User: The target is a DUF4440 domain-containing protein from Burkholderiales, possibly just one domain of it: MTCPNAQHADRTAAAAASPPDALQHAEAQIRDLIEARRLAWNAQDVAGYSRLLAVEAELTSATGKTAQGRDEILRLYLAQRQGVYRTAAITATVVQRIRFVTDEVAVAEASFAMTGVHTAAGVLPLVEGLNSYLLVRRAGSWVIWSMRALPTTAIGP
The starting design is a 72-residue minibinder: MSSSSSSFSLKDFEEALKELKDYDDDFTPDQFKDIFKFFKELGEDNGNDPAYNRFYLNFALDIAKAVREQRR

Structure prediction before any mutation:
Amino acid sequence: MTCPNAQHADRTAAAAASPPDALQHAEAQIRDLIEARRLAWNAQDVAGYSRLLAVEAELTSATGKTAQGRDEILRLYLAQRQGVYRTAAITATVVQRIRFVTDEVAVAEASFAMTGVHTAAGVLPLVEGLNSYLLVRRAGSWVIWSMRALPTTAIGP
Amino acid sequence: MSSSSSSFSLKDFEEALKELKDYDDDFTPDQFKDIFKFFKELGEDNGNDPAYNRFYLNFALDIAKAVREQRR
């Protein structure tokens, strides 16, 4: 998604006391990061997914499993792609809210939708939920420091 | 367990953050207030369901840890 006014923002580079363009730029970077995660996750682009994570990142998946550190997150991802997520796709991610805790730490809440999740009872037609992202700025880019998933799909009888 | 549907309280938020020694050195009072308001609004948006409020309290601890790591 391209903003037609992005090239116009260079006029505000010197305004340190009120940085609305800087904040808008950071929000756009965070939305792009969250979409990049969905795309890399769906494509099984392990290298692309890895680049979105802080080395010390922590993740809690929608299945309730946790992983501590980038390497463990990727191992969990690959294991789940051989099991519960073998035909899964994240079909939608909608960023609901972004809040900057500091100029280098942000929180984002996003809803998600997934298809193709395999359970003991069969393949679920739809899993929805919330992803709470904790993001940090490193070397001019944003990376995921933590993501916690809370599924909201009620599994009927 | 069985929790009330009451609002996310400041005391609960402060209790969650006490696990980090000297966490208040990482936040200005205004930043602390903004973070609390953010989680209170999230809890209210989800009907103050106790499972969501507990999830958000745990996430508040993660925020404090990240701020400390980023500043150190």
């Amino acid at each position: 998604m391209t903003c037609p006014n992005a090239q116009h923002a260079d006029r505000t580079a010197a305004a340190a006391a009120s940085p609305p363009d800087a904040l808008q730029h950071a929000e756009a970077q965070i939305r792009d990061l969250i979409e990049a995660r969905r795309l890399a996750w769906n494509a099984q682009d392990v290298a692309g997914y890895s680049r979105l994570l802080a080395v010390e990142a922590e993740l809690t998946s929608a299945t309730g499993k946790t992983a501590q550190g980038r390497d463990e997150i990727l191992r969990l991802y690959l294991a789940q792609r051989q099991g519960v997520y073998r035909t899964a796709a994240i079909t939608a991610t909608v960023v609901q809210r972004i809040r900057f805790v500091t100029d280098e730490v942000a929180v984002a809440e996003a809803s998600f939708a997934m298809t193709g999740v395999h359970t003991a009872a069969g393949v679920l037609p739809l899993v929805e939920g919330l992803n709470s992202y904790l993001l940090v700025r490193r070397a001019g880019s944003w990376v995921i420091w933590s993501m916690r998933a809370l599924p909201t799909t009620a599994i009927g009888p | 367990m069985s929790s009330s549907s009451s609002s996310f309280s400041l005391k609960d938020f402060e209790e969650a953050l006490k696990e980090l020694k000297d966490y208040d050195d990482d936040f200005t009072p205004d930043q602390f207030k903004d973070i609390f308001k953010f989680f209170k609004e999230l809890g209210e948006d989800n009907g103050n369901d106790p499972a969501y409020n507990r999830f958000y309290l745990n996430f508040a601890l993660d925020i404090a840890k990240a701020v400390r790591e980023q500043r150190r």
Where does it sit?

Model: Its second and third helices lie across the target's strands. That surface mixes nonpolar residues, including V101, V107, L134, W145 and L150, with charged ones, including E58, R97, R99, E109 and R148. All structures and binding changes here are computed, not measured.

User: Is the variant with N to G at position 58 expected to keep, gain or lose binding?

Model: It is likely to keep it. Neither residue at this third-helix position makes steady contact with the target, so there seems little to lose. The starting design remains the current lead.

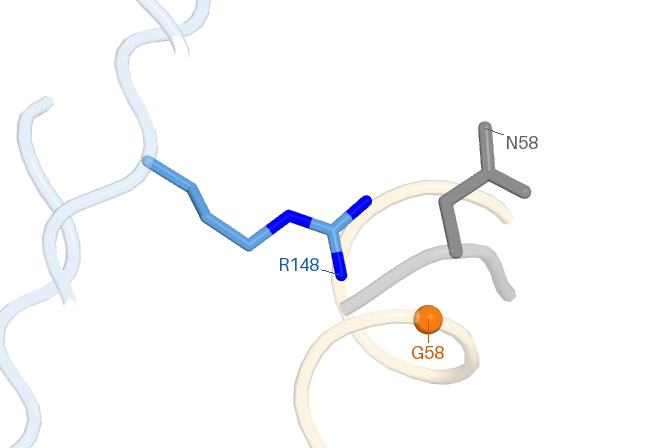
N to G at position 58 near target R148, with the old side chain gray, the new one orange and target residues blue. Only one of the repeated predictions is pictured each time, with dashes for its possible hydrogen bonds; the description keeps to bonds found in a majority of the models.

User: Describe the change in predicted affinity from K to L at position 65 with A to Y at position 66.

Model: Predicted affinity falls. Binder K65 rests against target W145, and binder A66 against L134 and W145. The variant cannot be placed reliably, so its contacts are unknown. Tyrosine may be too bulky for alanine's spot, though either edit could be responsible.

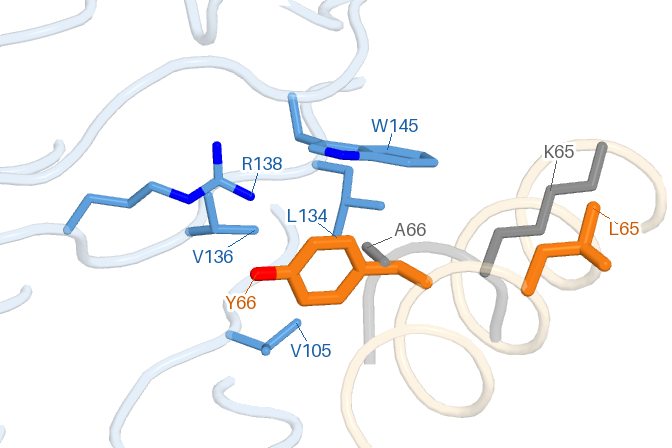
K to L at position 65 and A to Y at position 66, with target L134, V136 and W145.

User: Do F to D at position 38, F to L at position 55 and R to F at position 71 strengthen binding?

Model: No, predicted binding gets weaker, and the binding mode becomes uncertain. Binder F38 covers target R97, R99 and V107, binder F55 lies against S132 and R148 through L150, and binder R71 has no steady partner. Removing both interface rings plausibly costs packing.

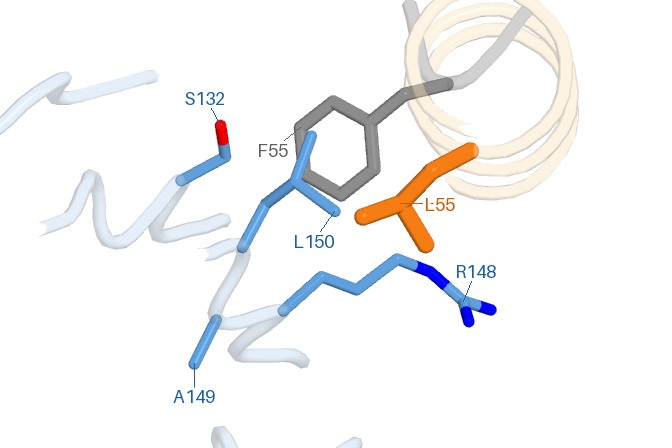
F to L at position 55, with target S132, R148, A149 and L150.

User: Do Q to Y at position 31, E to Q at position 41 and I to Q at position 63 weaken or strengthen binding?

Model: They are predicted to weaken it, leaving no dependable pose. Originally, binder Q31 hydrogen-bonds to the backbone of target V101, binder E41 pairs with R99, and binder I63 sits among V101, V107 and L134. A polar amide probably suits that greasy patch poorly, but the causes cannot be separated.

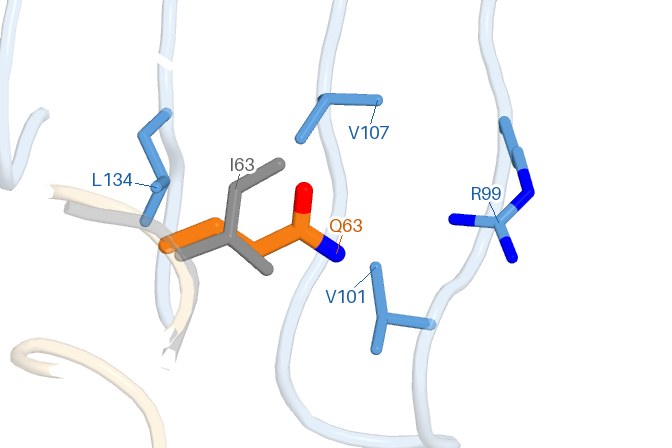
I to Q at position 63, with target V101, V107 and L134.

User: Do L to Y at position 42 and A to I at position 66 make this a better binder?

Model: No, a worse one in the prediction, with its placement unresolved. Binder L42 leans on target R97 and E109, and binder A66 on L134 and W145. Both replacements are larger, so crowding is a possible cause.

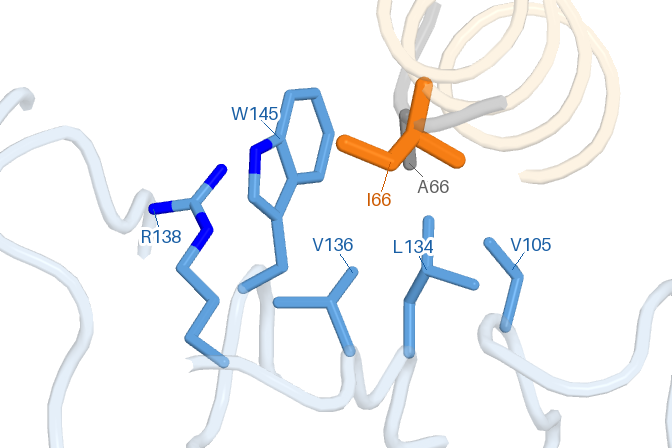
A to I at position 66, with target V105, L134 and W145.

User: Should A to E at position 66 with Q to H at position 70 keep, gain or lose binding?

Model: It is likely to lose a great deal, and no trustworthy pose emerges. Binder Q70 touches target V105 and V136 and hydrogen-bonds to R138 and the backbone of R137, which histidine may not reproduce. Glutamate at 66 also brings charge to a spot beside nonpolar target L134 and W145.

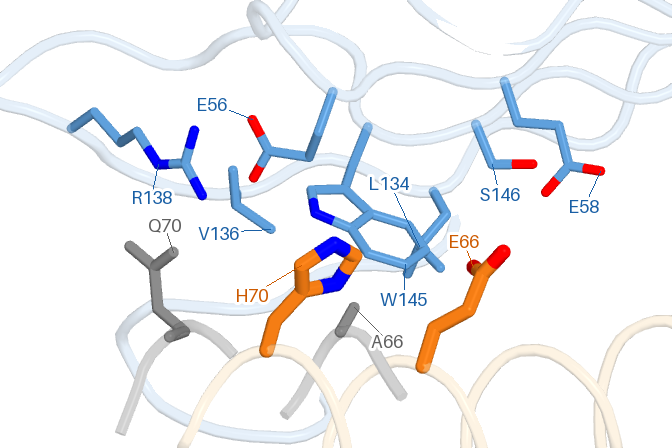
A to E at position 66 and Q to H at position 70, laid onto the earlier design's pose, with target L134, R138 and W145.

User: What happens to predicted affinity with F to Q at position 38 alone?

Model: Predicted affinity falls, and the pose is uncertain. This isolates binder F38. Its flat ring can cover target V107 and the hydrocarbon stems of R97 and R99, a job glutamine presumably does less well.

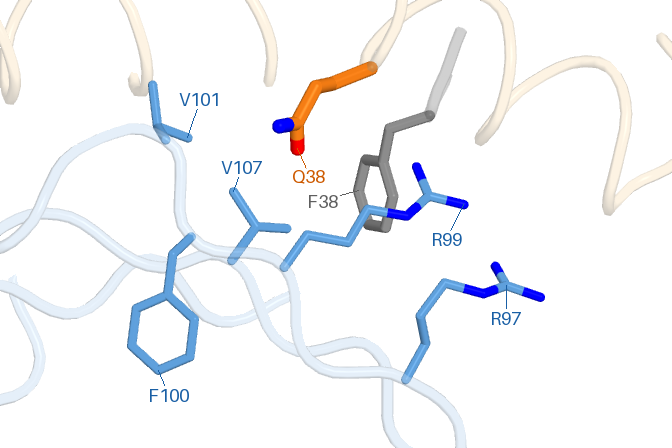
F to Q at position 38, with target R97, R99 and V107.

User: Does K to M at position 65 strengthen binding?

Model: No, predicted binding stays about the same. The lysine lies against target W145, while methionine only grazes it, suggesting that this charge and contact are not essential. The starting design is still the current lead.

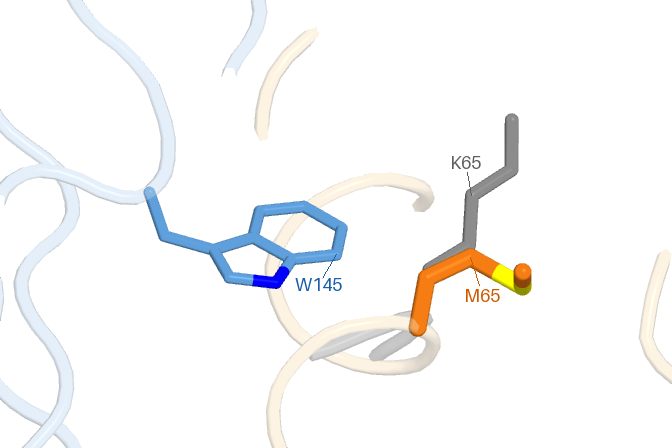
K to M at position 65, with the old binder laid onto the new pose beside target W145.

User: Do M to S at position 1 and I to V at position 63 weaken or strengthen binding?

Model: They greatly strengthen predicted binding, and this variant becomes the current lead. Position 1 has no steady target contact either way. Binder V63 keeps target V101 and L134 but gives up V107. A shorter nonpolar side chain may let the helix settle better, although neither edit is tested alone.

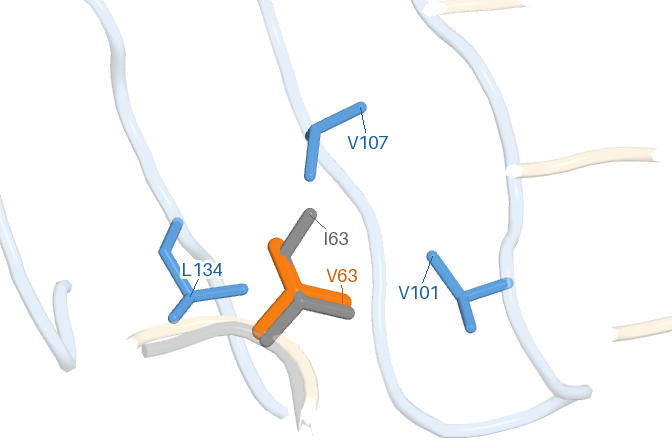
I to V at position 63, with target V101, V107 and L134.

User: Does D to R at position 34 make this a better binder?

Model: No, it is predicted to be worse. Binder D34 has a backbone hydrogen bond to target R99, whereas the new arginine has no steady contact. Positive charge may be unwelcome so near R99.

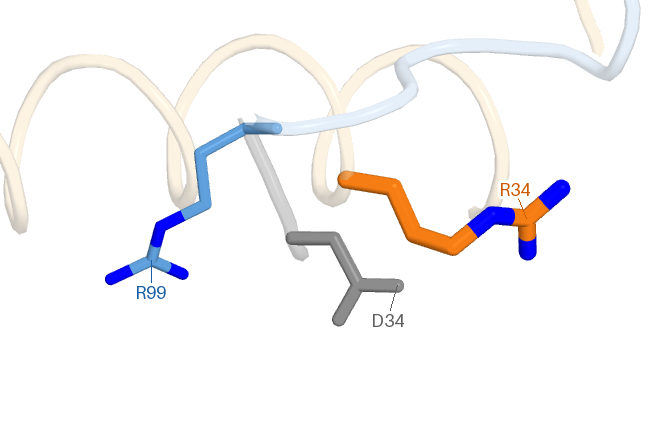
D to R at position 34, with target R99.

User: Is E to D at position 69 expected to keep, gain or lose binding?

Model: It is likely to lose binding. Both acids sit near the like-charged target E56. The aspartate adds a salt bridge to target R138, and binder E41 gains one to R97, so the contacts do not explain the loss.

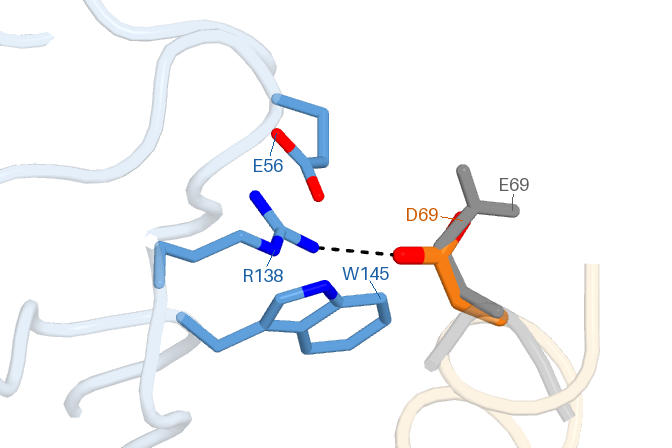
E to D at position 69, with target E56, R138 and W145.

User: How does predicted affinity change with F to V at position 59?

Model: Predicted affinity rises, making this the current lead. The phenylalanine touches target V107, S132, Y133, L134 and R148, while valine keeps only S132. Binder N58 now reaches R148, but binder F27, D34 and V63 lose contacts with V101, R99 and L134, respectively. Those losses do not account for a gain; perhaps the ring crowds the interface.

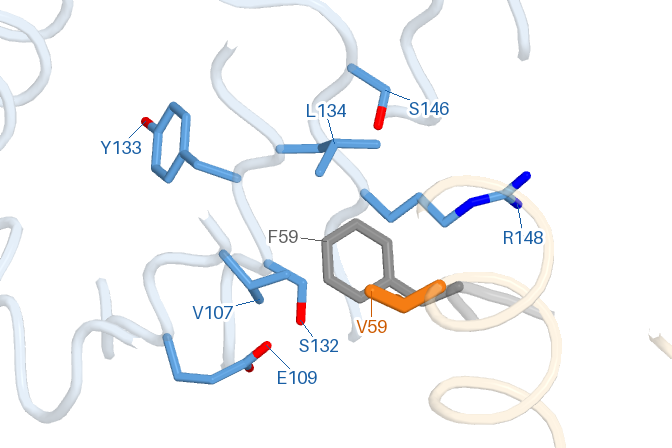
F to V at position 59, with target V107, S132, L134 and R148.

User: Do F to R at position 39 and F to Y at position 55 strengthen binding?

Model: No, modelled binding gets weaker. Binder Y55 keeps the ring's contacts, adds target L130 and hydrogen-bonds to S132. However, position 39 stops brushing target V107 and E109, binder I35 leaves V101, and binder D45 loses its salt bridge to R97. Disruption along the second helix may outweigh the new bonds.

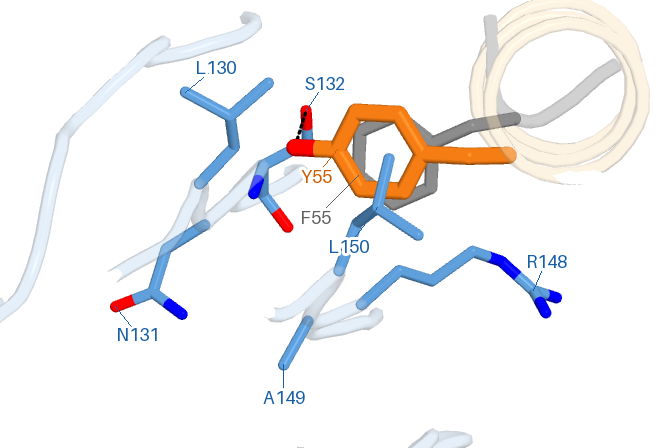
F to Y at position 55, with target L130, S132, R148 and L150.

User: Do A to R at position 66 and E to Q at position 69 weaken or strengthen binding?

Model: They sharply weaken predicted binding. Binder R66 keeps target L134 and W145, reaches E58 and hydrogen-bonds to the backbones of E56 and W145, while position 69 loses its faint touch on W145. Nearby, binder N58 and D62 lose R148, and binder K65 loses W145. Accommodating arginine may displace its neighbours.

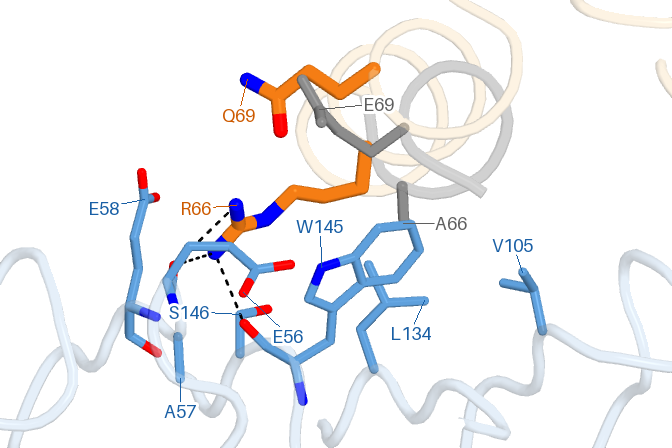
A to R at position 66 and E to Q at position 69, with target E56, E58, L134 and W145.

User: Do N to D at position 46 and E to P at position 69 make this a better binder?

Model: No, a much worse one by prediction. Position 46 has no steady contact before or after, and position 69 no longer grazes target W145. Despite some gains elsewhere, binder I35, L42 and Q70 lose V101, R97 and V105, respectively. Proline lacks the backbone hydrogen a helix needs and may distort this one.

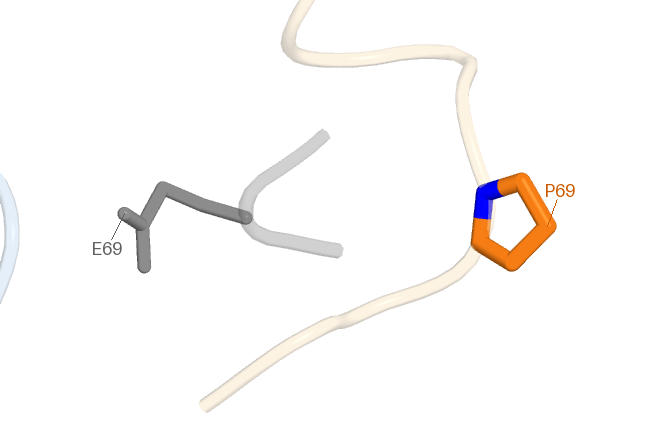
E to P at position 69, with the old binder laid onto the new pose and no target residue close enough to draw.

User: Should D to I at position 45, F to H at position 55 and K to R at position 65 keep, gain or lose binding?

Model: They are likely to gain binding, and this variant becomes the current lead. Position 45 trades its salt bridge with target R97 for a light touch. Binder H55 hydrogen-bonds to target S132 while staying against R148 and L150. Binder R65 keeps W145 and pairs with target E58, despite nearing the like-charged R148, and binder D62 gains W145. The new polar pairings may help, but no edit can take sole credit.

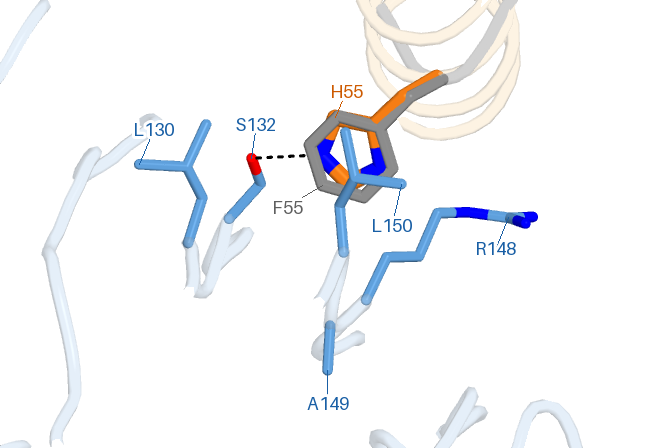
F to H at position 55, with target S132, R148 and L150.

User: Describe the change in predicted affinity from K to E at position 37, F to L at position 38 and E to S at position 41.

Model: Predicted affinity falls steeply. Binder L38 keeps target R99 but loses V107. Positions 37 and 41, previously without steady contacts, only skim R99, with 41 also skimming R97. Binder Y56 gains a hydrogen bond to target E109, but binder I35, L42 and Y52 all shed contacts, suggesting a looser fit.

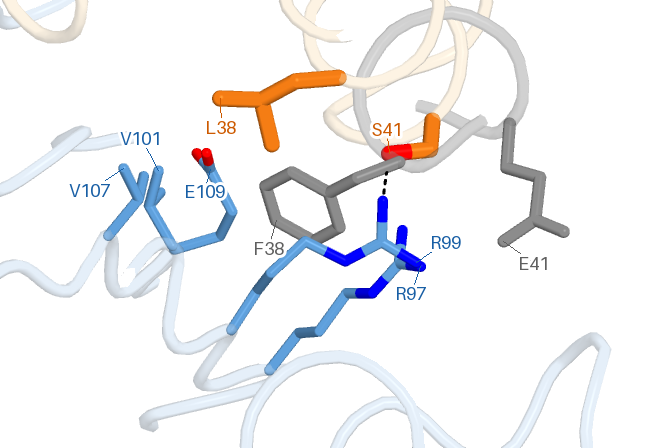
F to L at position 38 and E to S at position 41, with target R97, R99 and V107.

User: Do F to L at position 38 and Y to L at position 52 strengthen binding?

Model: No, computed binding gets far weaker. Here binder L38 retains both target R99 and V107, while binder L52 keeps L150 but loses L130. Binder L42 also leaves R97, although binder E41 gains a salt bridge to R99. Leucines probably cover less of this surface than the rings do.

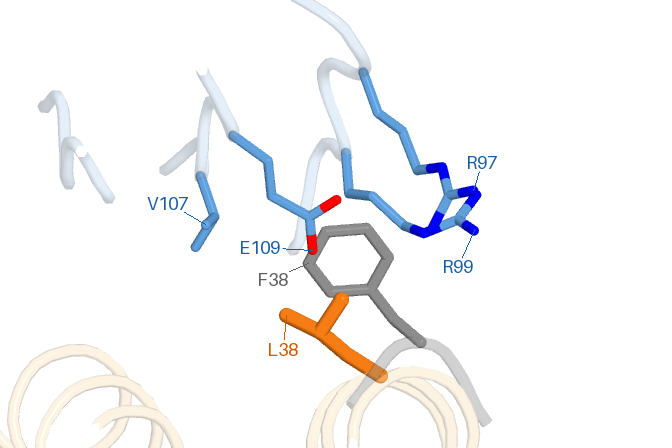
F to L at position 38, with target R97, R99 and V107.

User: Do Q to L at position 31, F to M at position 38 and A to G at position 66 weaken or strengthen binding?

Model: They weaken it in the prediction. Position 31 makes firmer contact with target V101, but binder M38 loses V107. Glycine at 66 only skims target V105, L134 and W145, and binder D62 loses W145. Losing alanine's methyl group may cost both packing and helix stability.

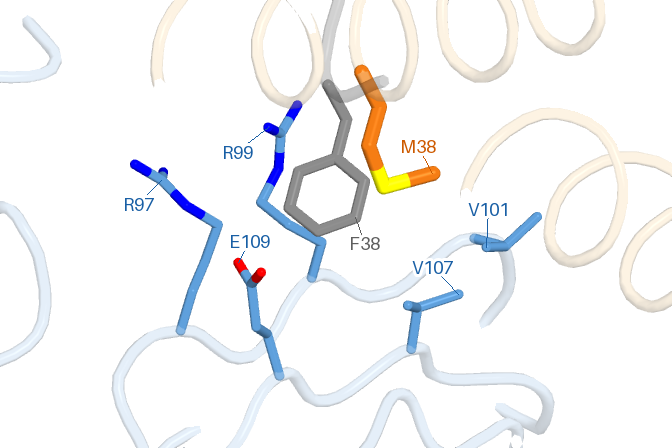
F to M at position 38, with target R99, V101 and V107.

User: Which design comes out best overall?

Model: The current lead, with a confidently modelled interface and far better predicted binding than the start. It carries M to S at position 1, D to I at position 45, F to H at position 55, F to V at position 59, I to V at position 63 and K to R at position 65.
Its sequence: SSSSSSSFSLKDFEEALKELKDYDDDFTPDQFKDIFKFFKELGEINGNDPAYNRHYLNVALDVARAVREQRR

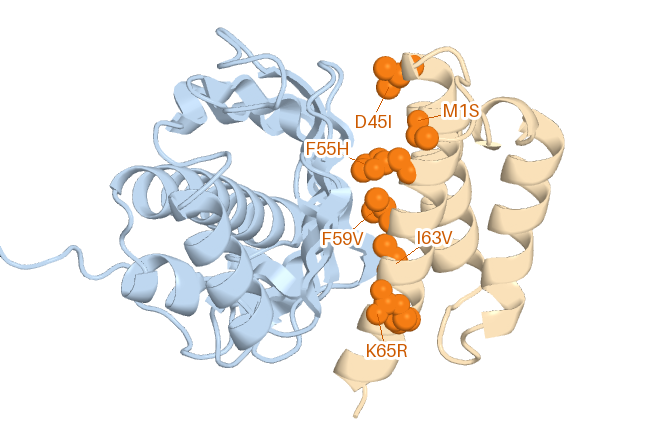
The whole final complex, with the target pale blue, the binder pale orange and side chains that differ from the start as orange spheres.

User: What does this target want from a binder?

Model: The predictions favor aromatic cover combined with small side chains along the third helix. Binder F38 lies over target R99 and V107, and every variant replacing it fares worse. Binder I35 and L42 flank it, while binder Y52 covers L130 and L150. Valine suits binder positions 59 and 63, and alanine appears to suit 66, against target L134 and W145.

Polar partners complete the predicted interface: binder H55 with target S132, binder D62 with S146 and R148, binder R65 with E58, and binder Q70 with R138 and the backbone of R137.

The predictions argue against arginine at binder position 34 and aspartate at 69. Less directly, since these come with other edits, they disfavor glutamine at 63, bulk, charge or glycine at 66, and proline at 69. Added hydrogen bonds or salt bridges do not by themselves ensure better predicted binding.